# Binder substitutions against a DUF551 domain-containing protein

The target was a DUF551 domain-containing protein from Enterobacterales.

Target sequence: MKWISVGDSLPETRSQFQMVIVASNKGIGVANYNKVNGFERVVLNGGTQYSRLEISHWMYLPEDPVS

Starting minibinder: GSSDLSALLSSPENREFLARIQIASRLKAIFRGLPPDVYDNITAPIFEFILTASKGMSLKEFLKEVKKIIEKYLKDNPKERKKYLKKVDEFEKQ

Computed backbone of the complex, before any changes:
């Protein structure tokens, strides 16, 4: 399991979006990455309203192909 | 930086959340043979369910919910529906 910094690279998308695990200043979550909009539909464990959310790292879901 | 990731992973709540994500990811991989639209439609509700509802739920109870999602999104494709219901049963045996 390897966290990737958003400053190093961003997820590749095979379709409209790529679902990824994210680490943020508000906790661990899941998000959709869209090349146009970036990380969207972020859902953290325990909540969905995020003022000043900062995603620092991401990883592909286990079992997803590495792009 | 990396100390921030360490702090996140030290929480039992975050480790439990990641474990649930890992199980859902293994299930997601079962559906990889479906067309991208159908794949996305089935797998997104599995993750939504994990994120909103599954605290205290056994694997067996969780897989019952996954089967309901399969029934819903493959309602009009009985051959594929039967195939993927069987794959969930095989997953459960592991």
């Amino acid at each position: 399991m390897k966290w990737i910094s958003v400053g190093d690279s961003l997820p590749e998308t095979r379709s409209q979006f790529q679902m990824v695990i994210v680490a943020s200043n508000k906790g661990i979550g899941v998000a959709n990455y869209n090349k146009v909009n970036g990380f969207e539909r972020v859902v953290l464990n325990g909540g969905t309203q995020y003022s000043r959310l900062e995603i620092s790292h991401w990883m592909y879901l286990p079992e997803d192909p590495v792009s | 930086g990396s100390s921030d990731l360490s702090a996140l992973l030290s929480s039992p709540e975050n480790r439990e959340f990641l474990a649930r994500i890992q199980i859902a990811s293994r299930l997601k991989a079962i559906f990889r043979g479906l067309p991208p639209d159908v794949y996305d439609n089935i797998t997104a509700p599995i993750f939504e369910f994990i994120l909103t509802a599954s605290k205290g739920m056994s694997l067996k109870e969780f897989l019952k919910e996954v089967k309901k999602i399969i029934e819903k999104y493959l309602k009009d494709n009985p051959k594929e529906r039967k195939k993927y219901l069987k794959k969930v049963d095989e997953f459960e045996k592991q």

All structures and binding effects described here were predicted by a model, and none is an experimental measurement.

## Binder helices 1 and 3

Round 1 tried L8F, and predicted binding was much weaker. In helix 1, L8 had rested against the target's I28. With phenylalanine there, the model could not place the binder with confidence, so the new contacts are unknown. The site may be too tight for a rigid aromatic ring. The starting design remained the baseline.

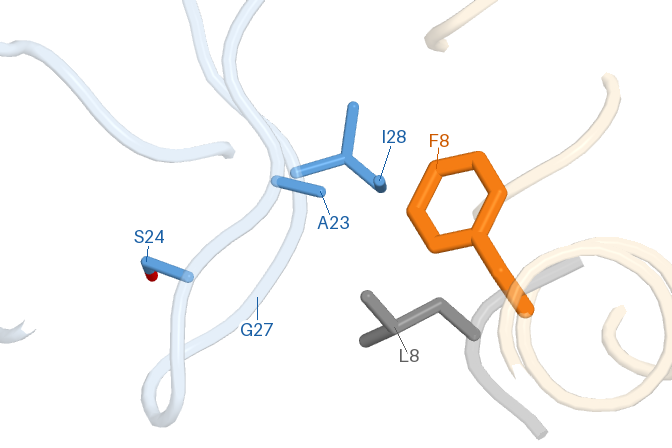
L8F laid onto the earlier design's pose, with the old side chain in gray, the new one in orange and target residues A23, S24, G27 and I28 in blue. The close-ups each come from a single predicted structure, whose polar contacts are dashed; some don't hold up in repeat predictions, and the text doesn't count them.

In round 2, A44Q increased predicted affinity. A44, in helix 3, had only grazed the target's M19, whereas glutamine reached the target's N32 and formed a hydrogen bond. The longer side chain and its amide probably made use of a polar partner that alanine could not engage. A44Q joined the baseline.

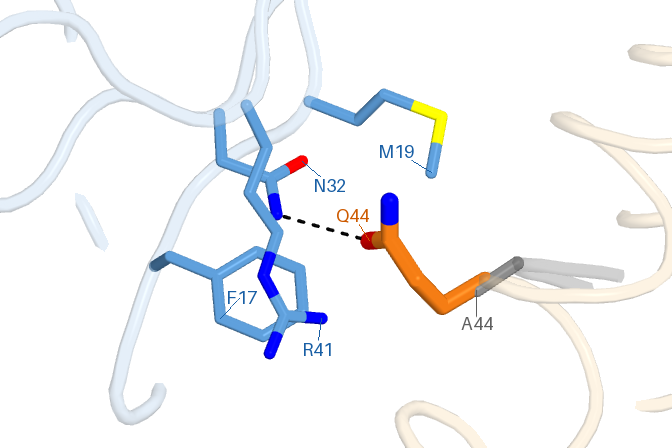
A44Q with target residues F17, M19, N32 and R41.

## Near the two ends of the target chain

Round 3, R32N, scored level with the baseline. Like arginine, asparagine at this helix 2 position hydrogen-bonded to the backbone of target E63 and leaned against P65, which may explain why losing the charge mattered little. Nearby, binder A29 gained contact with E63, while Q22 and R26 lost touch with the same target loop. R32 was kept.

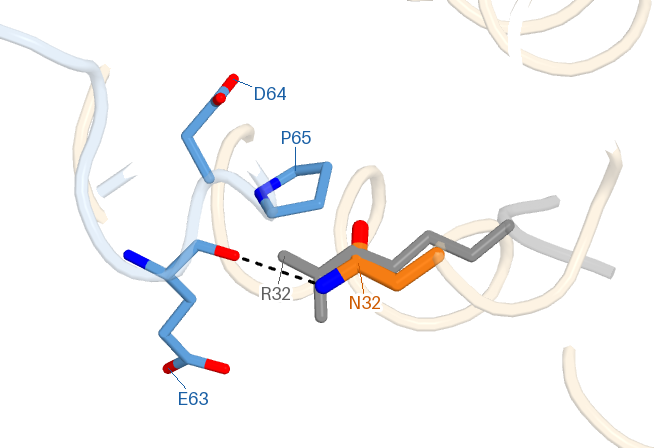
R32N beside target residues E63, D64 and P65.

S6D, in round 4, was predicted to boost binding greatly. S6 had made no lasting contact with the target, and aspartate only brushed the target's W3, too little to explain the gain. An acidic residue near the start of a helix can stabilize it, so an effect on helix 1 itself is possible. S6D was carried forward.

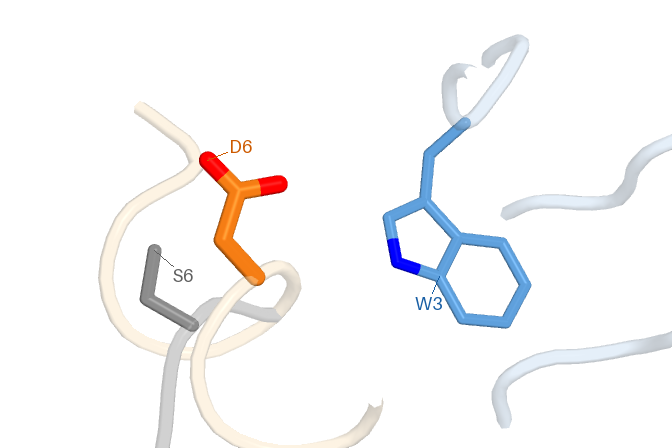
S6D and the target's W3.

Round 5 introduced K28E, and predicted affinity fell sharply. K28, in helix 2, had lain against the target's M19 and L61 and formed a salt bridge with D64. Glutamate lost these interactions and touched the target's F17 instead. The binder settled in a different position, and its I21 and F17 lost contact with the target's I21 and I28, respectively. Lysine offers both a hydrocarbon stem and a positive tip, and putting a negative charge near D64 probably turned attraction into repulsion. The baseline kept K28.

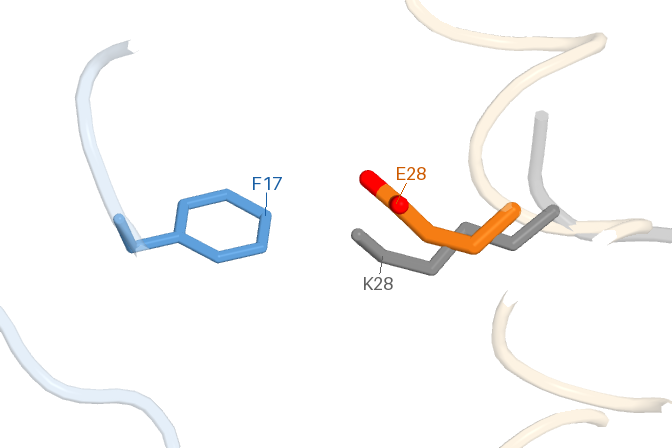
K28E with the target's F17, showing the old binder laid onto the new pose.

## The outer helices and the start of helix 3

With E71K/Y84I in round 6, the binder was far less likely to bind, by the model. These positions, in helices 4 and 5, had no consistent target contact before or after. Elsewhere, hydrogen bonds from binder N14 to target N45 and from binder D40 to target S15 disappeared, although N14 and L18 gained contact with target I28. An effect on the binder's own fold is plausible, but the contacts do not establish the cause or say which substitution was responsible. Neither was kept.

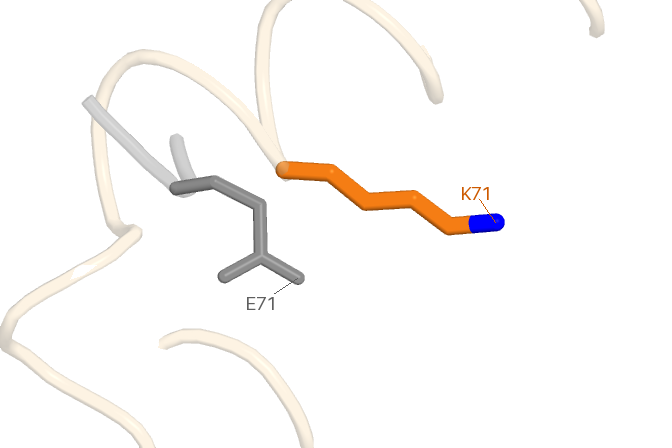
E71K, with no target residue close enough to be drawn.

Round 7 tested D40L, which scored far below the baseline. D40, in helix 3, had hydrogen-bonded to the target's S15 and sat against its F17. Leucine held on to neither, and binder Q44 and L51, farther along the helix, lost contact with target F17 and V43, respectively. Aspartate's particular reach and hydrogen-bonding ability seem to have anchored this end of the helix. D40 stayed.

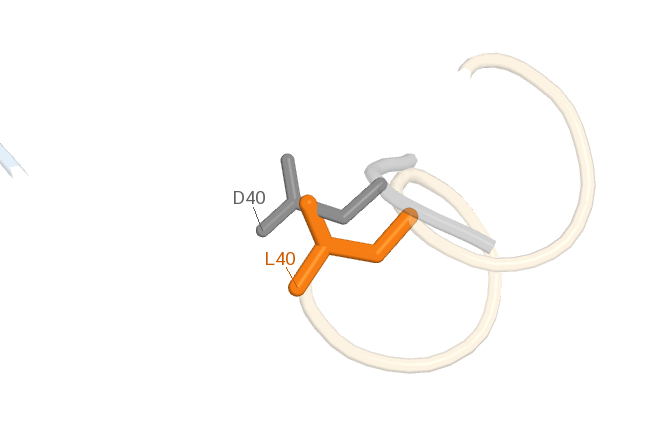
D40L with the old binder laid onto the new pose and no target residue near enough to be drawn.

## The binder's N-terminal region

Round 8 combined L5P/S54P, and predicted binding was stronger. Proline at position 5 preserved leucine's backbone hydrogen bond to target W3 and its contacts with W3 and H57. Position 54, in a loop, stayed clear of the target. Meanwhile, binder L8 gained contact with target A23 and G27, and binder N14 with I28. Proline restricts the backbone and often suits helix starts and turns, so either substitution might have steadied the binding shape. Their effects were not separated, and both entered the baseline.

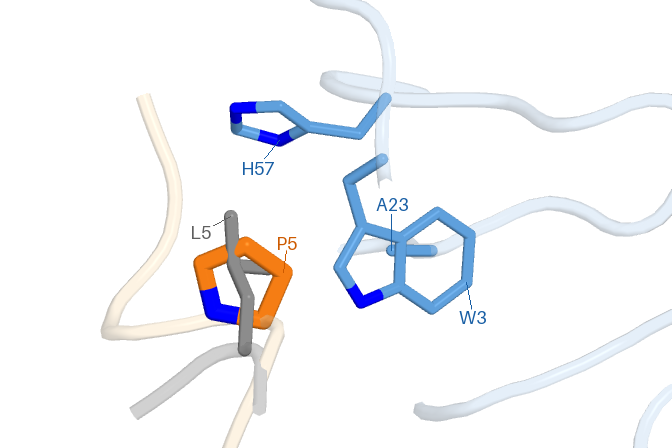
L5P with target residues W3, A23 and H57.

In round 9, S2V/D6E left predicted affinity about the same. Valine in the binder's opening loop reached the target's S24 and S56, where serine had made no regular contact. E6 skimmed target W3 just as D6 had. Either acid may serve at position 6, though the paired change could hide offsetting effects. The extra contacts brought no net benefit, and the baseline was unchanged.

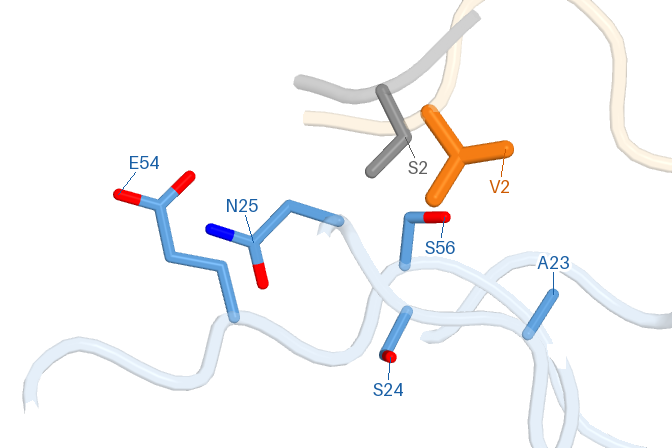
S2V near target residues A23, S24, N25, E54 and S56.

Round 10, P5Q/L51W, was predicted to diminish binding greatly. Q5 gave up proline's interactions with target W3 and H57 and lay against M1 and P62 instead. In helix 3, W51 retained leucine's contacts with target V30 and V43 and added M19. The binder moved on the target, with its D4 now engaging W3 while L8 left A23 and G27 and L9 left W3. Tryptophan's bulk could have displaced it, or glutamine could have loosened helix 1. Both substitutions were dropped.

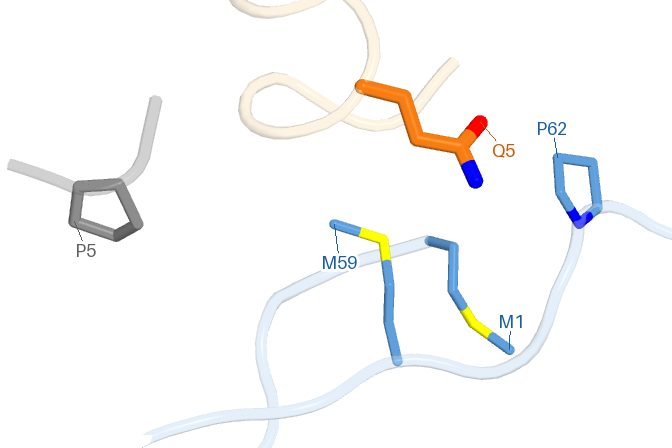
P5Q with target residues M1, M59 and P62, showing the old binder laid onto the new pose.

## Helix 3 and the target's valines

L51E made predicted binding much weaker in round 11. Leucine had covered the target's V30 and V43, but glutamate touched only V43, and the binder's F17 also lost V30. A carboxylate is costly to bury against valines, and it probably disrupted a patch that fitted leucine's shape and hydrophobicity. L51 was retained.

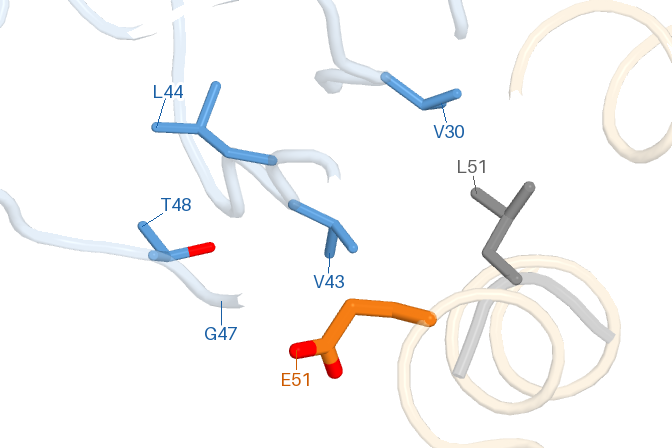
L51E among target residues V30, V43, L44, G47 and T48.

Round 12 paired P36N/L51I, and predicted affinity decreased. N36, early in helix 3, made fuller contact with target S15 than proline had, and I51 still met target V30 and V43. The contacts therefore do not explain the decline. Isoleucine's branching near the backbone might fit less well, or the helix might have relied on proline's rigidity. The baseline kept P36 and L51.

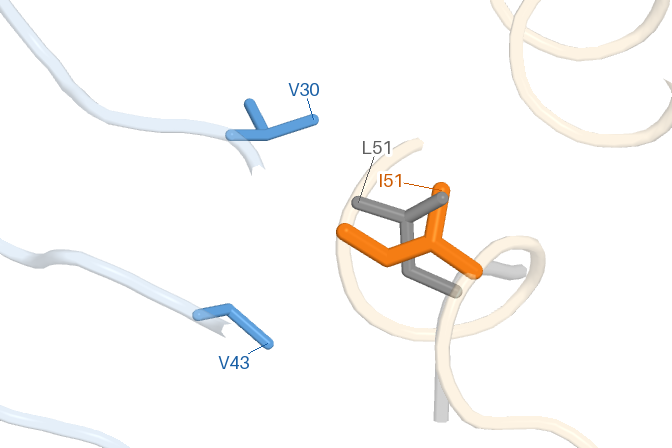
L51I against target residues V30 and V43.

## Helices 2 and 4

Round 13 brought F17R/D40S, which scored far below the baseline. The binder's F17, in helix 2, had spread across target I28, G29, V30, L44 and N45. Arginine hydrogen-bonded to the backbone of K26 and I28 and still touched N45, but gave up the rest of that surface. S40 lost the hydrogen bond to target S15 and only grazed target F17, while binder P5 lost its backbone bond to W3. The new polar contacts apparently could not make up for these losses. Since replacing D40 alone had already been costly in round 7, the drop cannot be assigned to F17R by itself. Neither substitution was adopted.

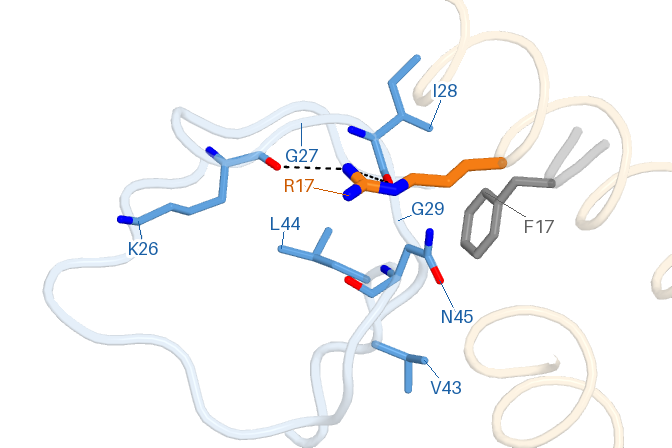
F17R with target residues K26, G27, I28, G29, V43, L44 and N45.

In round 14, I21M made the design much less likely to bind, by the model. The binder's I21 had nestled among the target's I21, V30 and P62, and methionine kept only target I21. Binder F17 also lost target L44, and binder R32 lost its hydrogen bond to the E63 backbone. Both side chains are hydrophobic, which suggests that isoleucine's compact, branched shape mattered. I21 remained.

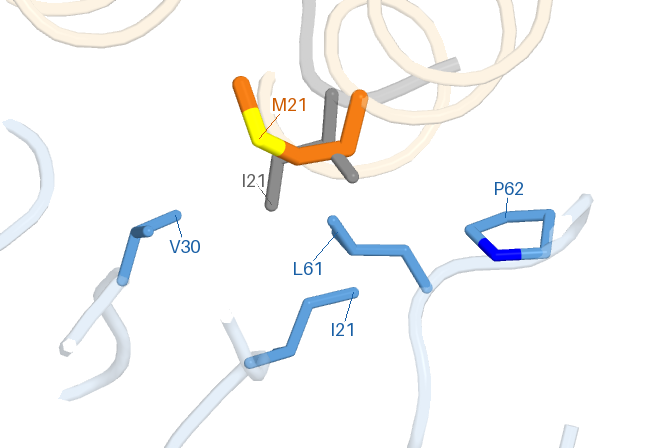
I21M with target residues I21, V30, L61 and P62.

S25K, in round 15, caused a large drop in predicted affinity. Serine had sat against the target's P62. Lysine kept that contact and added a hydrogen bond to the P62 backbone, but binder R26 lost target E63, and binder K28 lost both L61 and its salt bridge to D64. The long side chain probably crowded a close approach between helix 2 and this loop, costing more than the new bond supplied. S25 was kept.

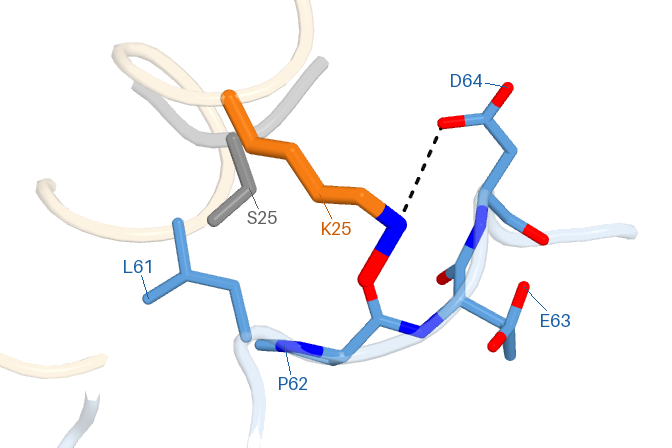
S25K beside target residues L61, P62, E63 and D64.

Round 16 tried E61D, with essentially no change in predicted binding. Neither residue at this helix 4 position engaged the target, and the substitution preserved the charge while only shortening the side chain. The baseline stood.

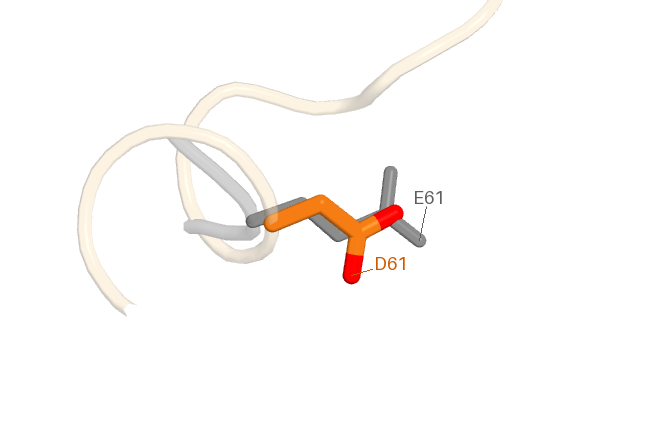
E61D, with no target residue within drawing distance.

## The interface as a whole

The best design was the baseline from round 8, carrying L5P/S6D/A44Q/S54P. Its predicted binding was much stronger than that of the starting design, and the model placed it on the target with confidence.

Best design: GSSDPDALLSSPENREFLARIQIASRLKAIFRGLPPDVYDNITQPIFEFILTAPKGMSLKEFLKEVKKIIEKYLKDNPKERKKYLKKVDEFEKQ

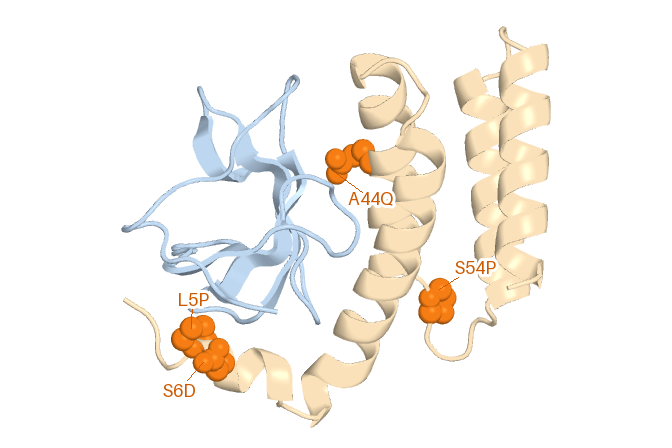
The whole final complex, with the target in pale blue, the binder in pale orange and the side chains that differ from the start as orange spheres.

The predictions favored a closely fitted hydrophobic center. Binder L8 met target A23, G27 and I28, binder F17 covered the stretch from I28 to V30, and binder I21 filled the space among target I21, V30 and P62. On helix 3, L51 covered target V30 and V43, while F47, which was never varied, met M19, V30 and L61. Shape appeared to count as well as hydrophobicity, with leucine preferred at 8 and 51 and isoleucine at 21.

Around that center, the model favored specific polar partners: a positive binder K28 for target D64, D40 for target S15 and Q44 for target N32. It also preferred a small residue at binder position 25, facing target P62, and accepted arginine or asparagine at 32. Near target W3, it favored an acid at binder position 6 and, in combination with P54, a proline at 5.

The changes to avoid, by these predictions, were extra bulk at binder positions 8 and 25, a negative charge at 28 or 51, methionine at 21 and loss of the aspartate at 40. Positions away from the target were not automatically safe to change, and an added contact was no reason to accept a substitution that disturbed its neighbors.